Nanobody variants against a bacterial YchJ-like protein

One leucine, on a strand of the target, lay within reach of all three CDR loops of the starting nanobody (VHH). The target was a bacterial YchJ-like middle NTF2-like domain-containing protein, and the rest of the site spread across its helices, strands and loops.

Target sequence: MQCYCGSKKDFSGCCEPFLKDSSKPLTCEELMRSRYSAYLLVNADYIINTTVKENRYEDDLELIKEYAKSVTWLSLEILHVEKNIVEFKAYYRDVNGVKVQHEKSNFVYEDDMWLYKDGKLFNSKIERNKPCPCGSGKKYKKCCEKQATL

Starting nanobody: QLQLQESGPGLVKPSETLSLTCTVSGGSVGSPWAFWSWIRQPPGKGLEWIGHIQGSGSAYYNPSLENRVTISVDTSKNQFSLKLSSVTAADTAVYYCARSLHPEFDSLDFGYRGQGTLVTVSS

Predicted starting complex, target first:
């Protein structure tokens, strides 16, 4: 089956080996894509274990599960990649419609693995003339935007 | 169990700064998966999102208030705070602190919210 992260590779040859701990991401982009798949699969342990230790907190497992279960992930768009940075848009649906998490995330390489450190959020709007994140093939303005007021 | 408690003066004079603190117990304000929010409800009106802050110190504000509002976090006391400058009678409201898990701005979808504290702006 095609990987959830939008790479267009099979899941078994993309994120699955990382999620099963049979291999490690070689770049921060690979880590970021695997964390997106982990959120979609509600794999909170993977999220915690790939976060820098100083940013781990006692109740993280419950918080991550609650967030991941509260949304339906639609798609991931990678905007920019540097050595230790991935800037992305993750589109999701909640009870209020289709939303976007636009983040510029910082990563570090420690103890022979890539780890998520932190990120900056941007207040972004879904582009009206681009294909809708829901995958309908229609422009957003003619698809989910028409229903956003519901 | 997570609990949020607002504290601060209930009366503020016009043109002064409204200052409130939210004390968090049963959770950590430093967690990167939570957004610590301030919201308010003016008398007879709906809820208004003021802004939120992540444990990292990254804060985001309602554009209508952004030039008057500051939200900060103190991880050593497990608290986050609101400062709203140059207040007028229009800023009289019940103020709530809350936790959101959604990263979107101006969200009113809160899983946990304090009891609220009335702040009156009056000479």
């Amino acid at each position: 089956m095609q990987c959830y992260c939008g790479s267009k590779k099979d899941f078994s040859g993309c994120c699955e080996p990382f999620l099963k701990d049979s291999s490690k991401p070689l770049t921060c982009e690979e880590l970021m894509r695997s964390r997106y798949s982990a959120y979609l699969l509600v794999n909170a342990d993977y999220i915690i274990n790939t976060t820098v230790k100083e940013n781990r907190y006692e109740d993280d497992l419950e918080l991550i599960k609650e967030y991941a279960k509260s949304v339906t992930w639609l798609s991931l768009e990678i905007l920019h990649v540097e050595k230790n940075i991935v800037e992305f848009k993750a589109y999701y649906r909640d009870v209020n419609g289709v939303k976007v998490q636009h983040e510029k995330s910082n990563f570090v390489y420690e103890d022979d693995m890539w780890l998520y450190k932190d990120g900056k959020l941007f207040n972004s709007k879904i582009e009206r003339n681009k294909p809708c994140p829901c995958g309908s093939g229609k422009k957003y303005k003619k698809c989910c935007e028409k229903q956003a007021t519901l | 169990q997570l609990q949020l408690q607002e504290s601060g003066p209930g009366l503020v004079k016009p043109s002064e700064t409204l200052s409130l603190t939210c004390t968090v117990s049963g959770g950590s304000v430093g967690s990167p998966w939570a957004f610590w929010s301030w919201i308010r409800q003016p008398p007879g009106k709906g809820l208004e999102w003021i802004g939120h802050i992540q444990g990292s110190g990254s804060a985001y504000y309602n554009p209508s208030l952004e030039n008057r509002v500051t939200i900060s976090v103190d991880t050593s006391k497990n608290q986050f705070s609101l400062k709203l400058s140059s207040v007028t009678a229009a800023d009289t409201a019940v103020y709530y602190c809350a936790r959101s898990l959604h990263p979107e701005f101006d969200s009113l979808d809160f899983g946990y919210r304090g009891q609220g504290t009335l702040v009156t702006v009056s000479s």

Every structure and every effect on binding described here was predicted by computation, not measured. Residues are numbered sequentially along each chain, not by an antibody scheme. Each trial made replacements in the template, meaning the best binder up to that point.

Trial 1. W33Y replaced a CDR1 tryptophan that hydrogen-bonded to target Y39 and lay against I47, D60, L63 and I64. The variant outperformed the start by a wide margin in silico and became the template. The tyrosine kept that packing and hydrogen-bonded to target R35 and T51 instead, while binder P32, Q54 and R99 gained packing contacts. Its hydroxyl probably suited the polar groups of this partly hydrophobic pocket better than the indole did.

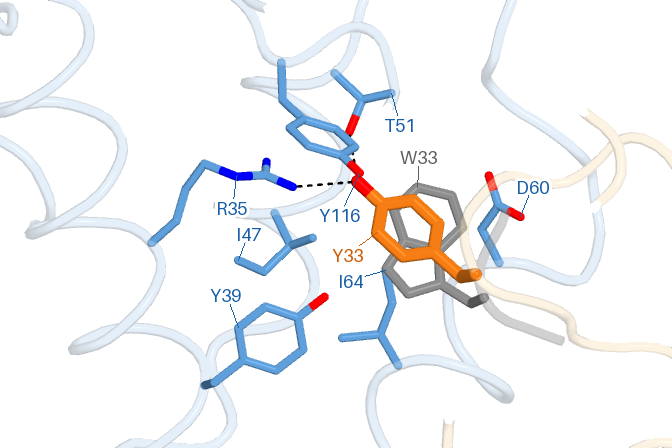
W33Y, with the old side chain in gray, the new one in orange, and target residues including R35, Y39 and T51 in blue. In every panel, a dashed line is a polar contact in that particular model; the discussion ignores those that don't recur across predictions.

Trial 2. S28H/H102P changed a CDR1 serine resting on target Y57 and a CDR3 histidine that touched target Y67 and V71 and hydrogen-bonded to S70 and D94. The computed result was level with the template, which stayed. Binder H28 still met Y57, while P102 kept only Y67. The histidine's hydrogen bonds seemed dispensable, unless one replacement offset the other.

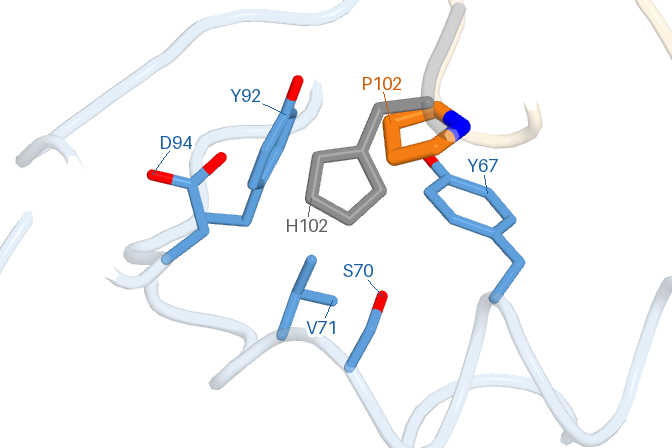
H102P beside target Y67, S70, V71 and D94.

Trial 3. Q54R/S58N altered CDR2, where the glutamine leaned on target L121, the strand leucine, and the serine had no lasting partner. In silico the pair outperformed the template, and both were carried forward. Binder R54 formed a salt bridge with target E103 and hydrogen bonds to Y116 and the G119 backbone, which binder N58 also reached. Pairing with these polar groups plausibly helped, though neither replacement was tested alone.

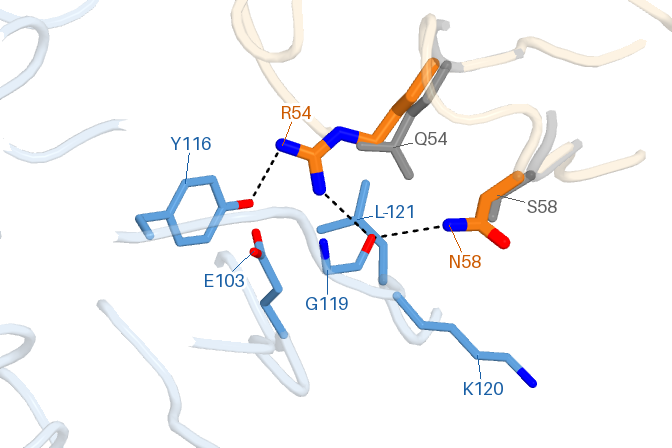
Q54R/S58N with target E103, Y116, G119 and L121.

Trial 4. Y60D/P103L replaced a CDR2 tyrosine that covered target L121 and hydrogen-bonded to its backbone, and a CDR3 proline nestled among target Y67, Q101 and L121. This variant underperformed badly in silico. The binder shifted: its D60 formed a salt bridge with target K120, neither new residue touched L121, and its H102 left target Y67 and S70. Uncovering the leucine was a likely cost, but the blame could not be divided.

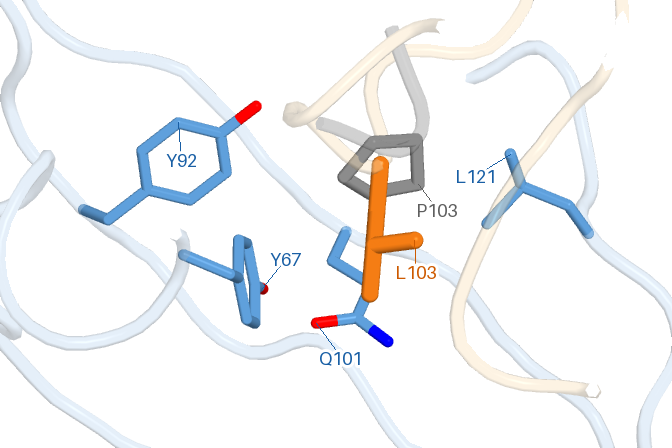
P103L among target Y67, Y92, Q101 and L121.

Trial 5. P103K changed only that proline, with its contacts to target Y67, Q101 and L121. The template far outperformed the variant in silico. Of those partners, the lysine retained just L121. A long, charged chain was probably a poor substitute for a compact ring that both filled the space and stiffened CDR3.

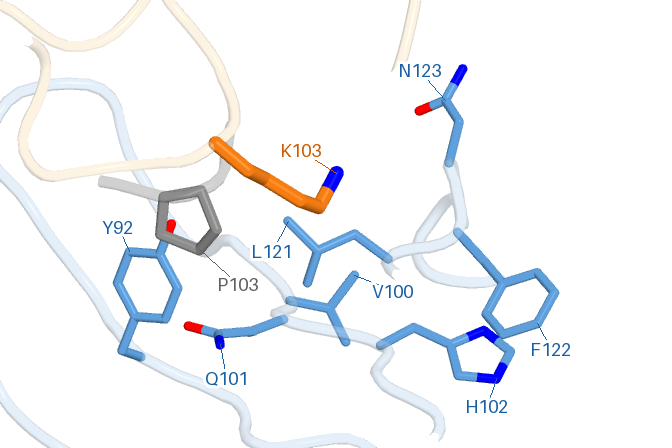
P103K with target Y92, Q101, L121 and N123.

Trial 6. P32H exchanged a CDR1 proline lying against target N55 and Y57. Predicted performance hardly moved, and the template was kept. The histidine turned to target Y116 and D118, hydrogen-bonding to the former, while binder R54 lost its bonds to target Y116 and G119. Gain and loss may have cancelled.

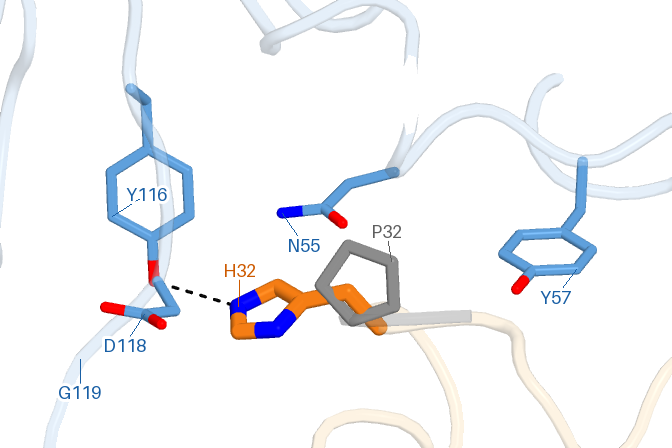
P32H near target N55, Y57, Y116 and D118.

Trial 7. A34V enlarged a CDR1 alanine in contact with target L63. In silico it underperformed the template by a large margin. Valine still touched L63, but binder Y33 and R99 no longer did. The branched side chain apparently kept these residues from settling against the helix.

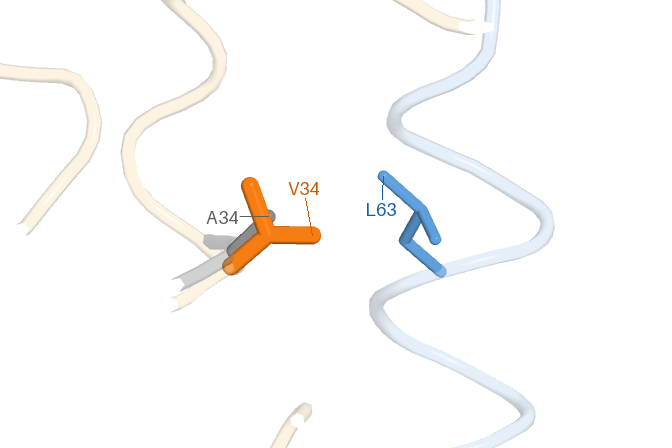
A34V next to target L63.

Trial 8. P32L put leucine in place of the proline beside target N55 and Y57. It outperformed the template in silico and was retained. The leucine lay against target N55 and Y116, and binder R54 kept its hydrogen bonds. Unlike histidine, a nonpolar side chain could presumably cover Y116 without competing with the arginine.

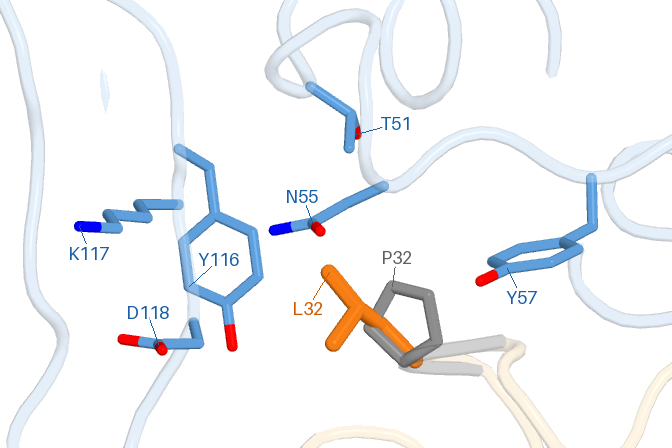
P32L with target N55, Y57 and Y116.

Trial 9. Y33D replaced the tyrosine that hydrogen-bonded to target R35 and T51 and sat among I47, D60, L63 and I64. The variant underperformed severely in silico, and the binder could not be placed reliably on the target. Aspartate would probably have left the hydrophobic pocket unfilled while bringing a negative charge near target D60.

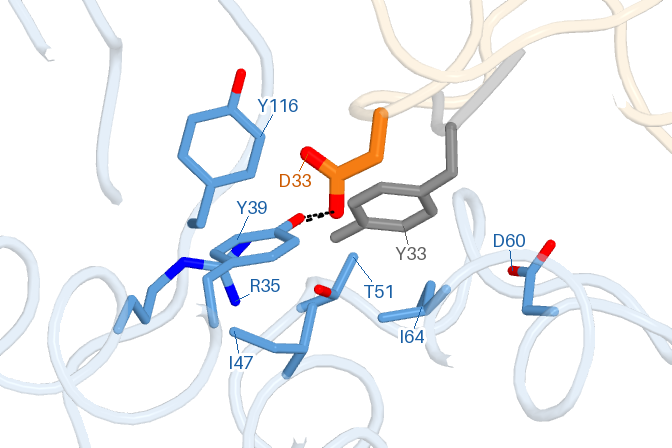
Y33D with target R35, I47, T51, D60 and I64.

Trial 10. R99L/E104R changed charged residues in CDR3. The arginine touched target L63 and formed a salt bridge with E66; the glutamate paired with target K99 and hydrogen-bonded to Y92, close to the like-charged D94. In silico the variant greatly underperformed, with no trustworthy binding arrangement. Removing the salt bridges and setting a positive charge beside target K99 could explain this, although the separate effects remained unknown.

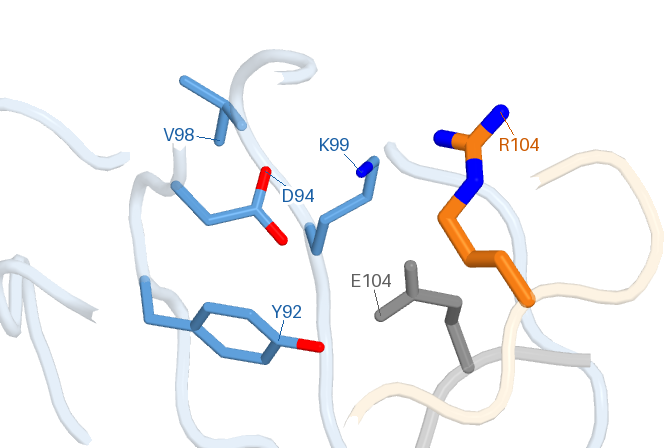
E104R, laid onto the template's pose, near target Y92, D94 and K99.

Trial 11. S31Y substituted tyrosine for the CDR1 serine that hydrogen-bonded to target D60. The template outperformed it by a long way in silico. The modelled complex was too uncertain to read contacts from, but a bulky ring may not have fitted so close to the target helix.

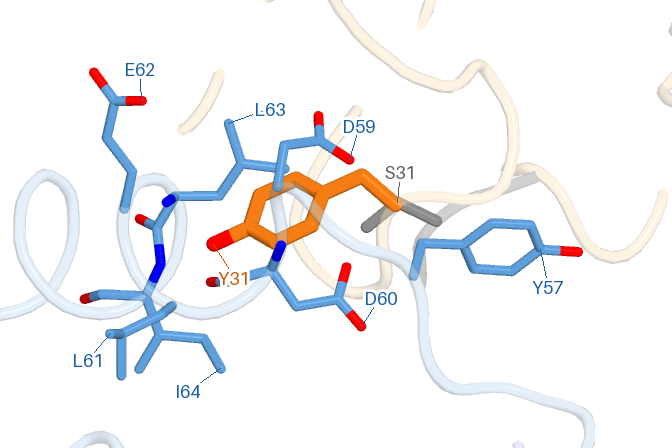
S31Y, superimposed on the template's pose, with target Y57, D59, D60 and L63.

Trial 12. P103K was made again, now in the template carrying L32, where the proline touched target Y67, Y92, Q101 and L121. It underperformed in silico. The lysine kept L121 and hydrogen-bonded to target N123, and binder D106 gained a salt bridge with target K99, but binder S28 and H102 lost bonds to target D59 and D94, respectively. The new polar contacts seemingly could not make up for the proline's fit.

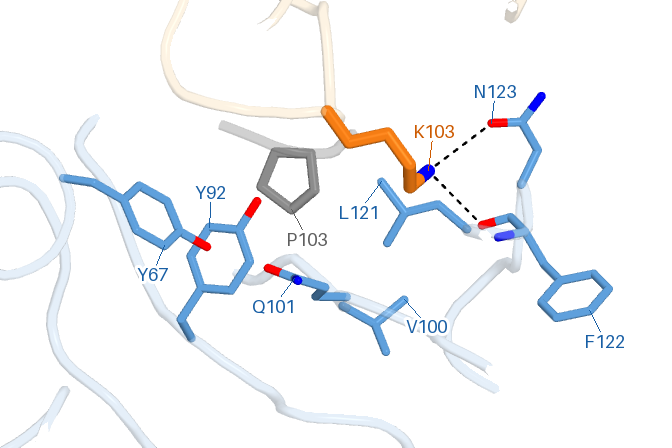
P103K among target Y67, Y92, Q101, L121 and N123.

Trial 13. R99I/F105N replaced the arginine engaging target L63 and E66, along with a CDR3 phenylalanine spread over target L121, F122 and N123. Together they underperformed the template in silico. Binder I99 only grazed L63 and N105 found no stable partner, although binder N58 and Y60 picked up target K120 and N123, respectively. The lost salt bridge, the lost aromatic packing or both may have been responsible.

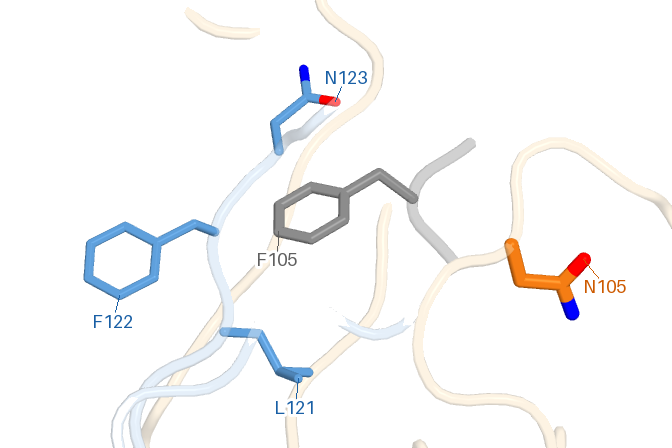
F105N beside target L121, F122 and N123.

Trial 14. G27F/F35V changed a CDR1 glycine that brushed target D59 and a phenylalanine in the same loop that rested on target L121. In silico, the template outperformed this pair. Binder F27 lay along target D59, E62 and L63, but V35 made no persistent contact, and binder R54 lost its bonds to target Y116 and G119. Added packing on the helix perhaps failed to repay losses on the strand, though neither replacement was isolated.

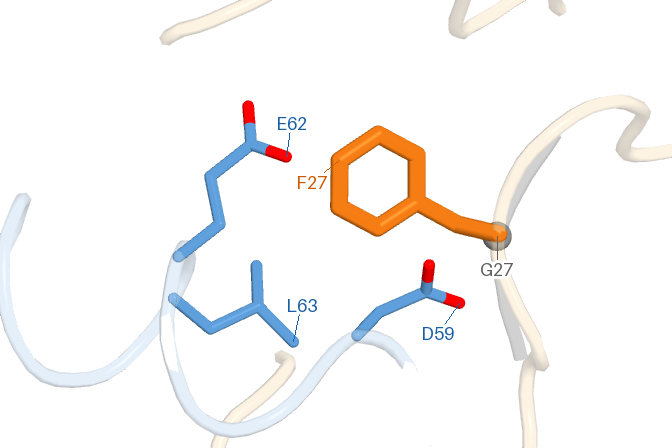
G27F with target D59, E62 and L63.

Trial 15. S31G removed the serine side chain that hydrogen-bonded to target D60. The variant roughly matched the template in silico and was not adopted. Glycine only skimmed target N55, Y57 and D60. Read alongside S31Y, this suggested that small size mattered more here than the hydrogen bond.

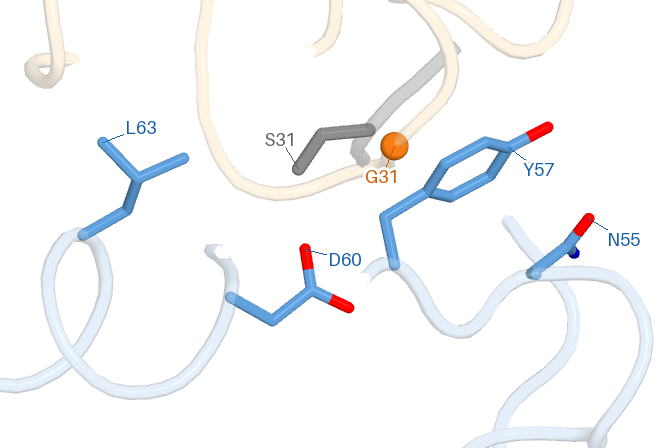
S31G near target N55, Y57 and D60.

Trial 16. Y33L placed leucine where the tyrosine met target I47, D60, L63 and I64 and bonded to R35 and T51. It underperformed heavily in silico and gave no dependable model of the complex. Hydrophobic character alone appeared insufficient: of the residues tried here, only the aromatic ones supported a defined pose.

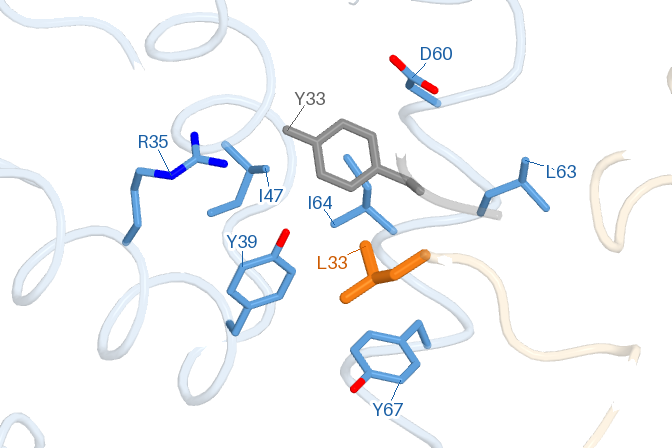
Y33L among target R35, Y39, I47, L63 and I64.

The best design overall carried P32L/W33Y/Q54R/S58N. It far outperformed the start in silico, and its interface was predicted with confidence.

Final nanobody: QLQLQESGPGLVKPSETLSLTCTVSGGSVGSLYAFWSWIRQPPGKGLEWIGHIRGSGNAYYNPSLENRVTISVDTSKNQFSLKLSSVTAADTAVYYCARSLHPEFDSLDFGYRGQGTLVTVSS

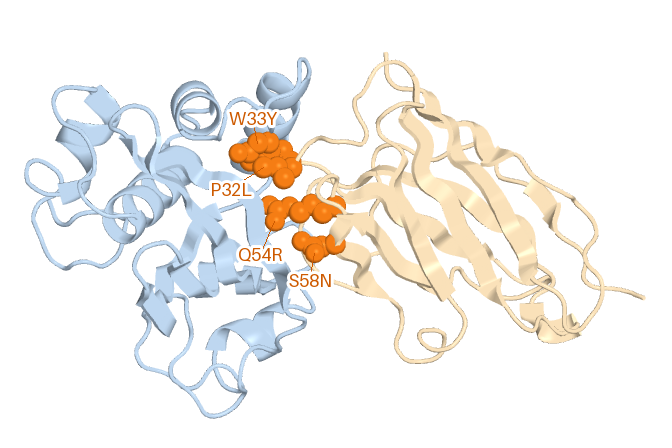
The whole final complex, with the target in pale blue, the binder in pale orange and the side chains that differ from the start as orange spheres.

In CDR1, the predictions favored tyrosine at binder position 33, with its ring against the target's helices and hydrogen bonds to R35 and T51. Around it they preferred small residues, serine or glycine at 31 and alanine at 34, and a leucine at 32 to cover target Y116.

Along the target's strands, they favored binder R54 and N58 as a pair, facing target E103, Y116 and the G119 backbone. Target L121 was best left enclosed by binder F35, Y60, P103 and F105. Of these, only the proline was tested alone, so the case for the aromatic rings rested on combined replacements. The same caution applied to binder R99 and E104, whose charges complemented target E66 and K99. Binder positions 28 and 102 looked more tolerant.

The predictions argued against bulk at binder positions 31 and 34, a nonaromatic residue at 33, lysine at 103, and giving up the packing around target L121 in exchange for new polar contacts.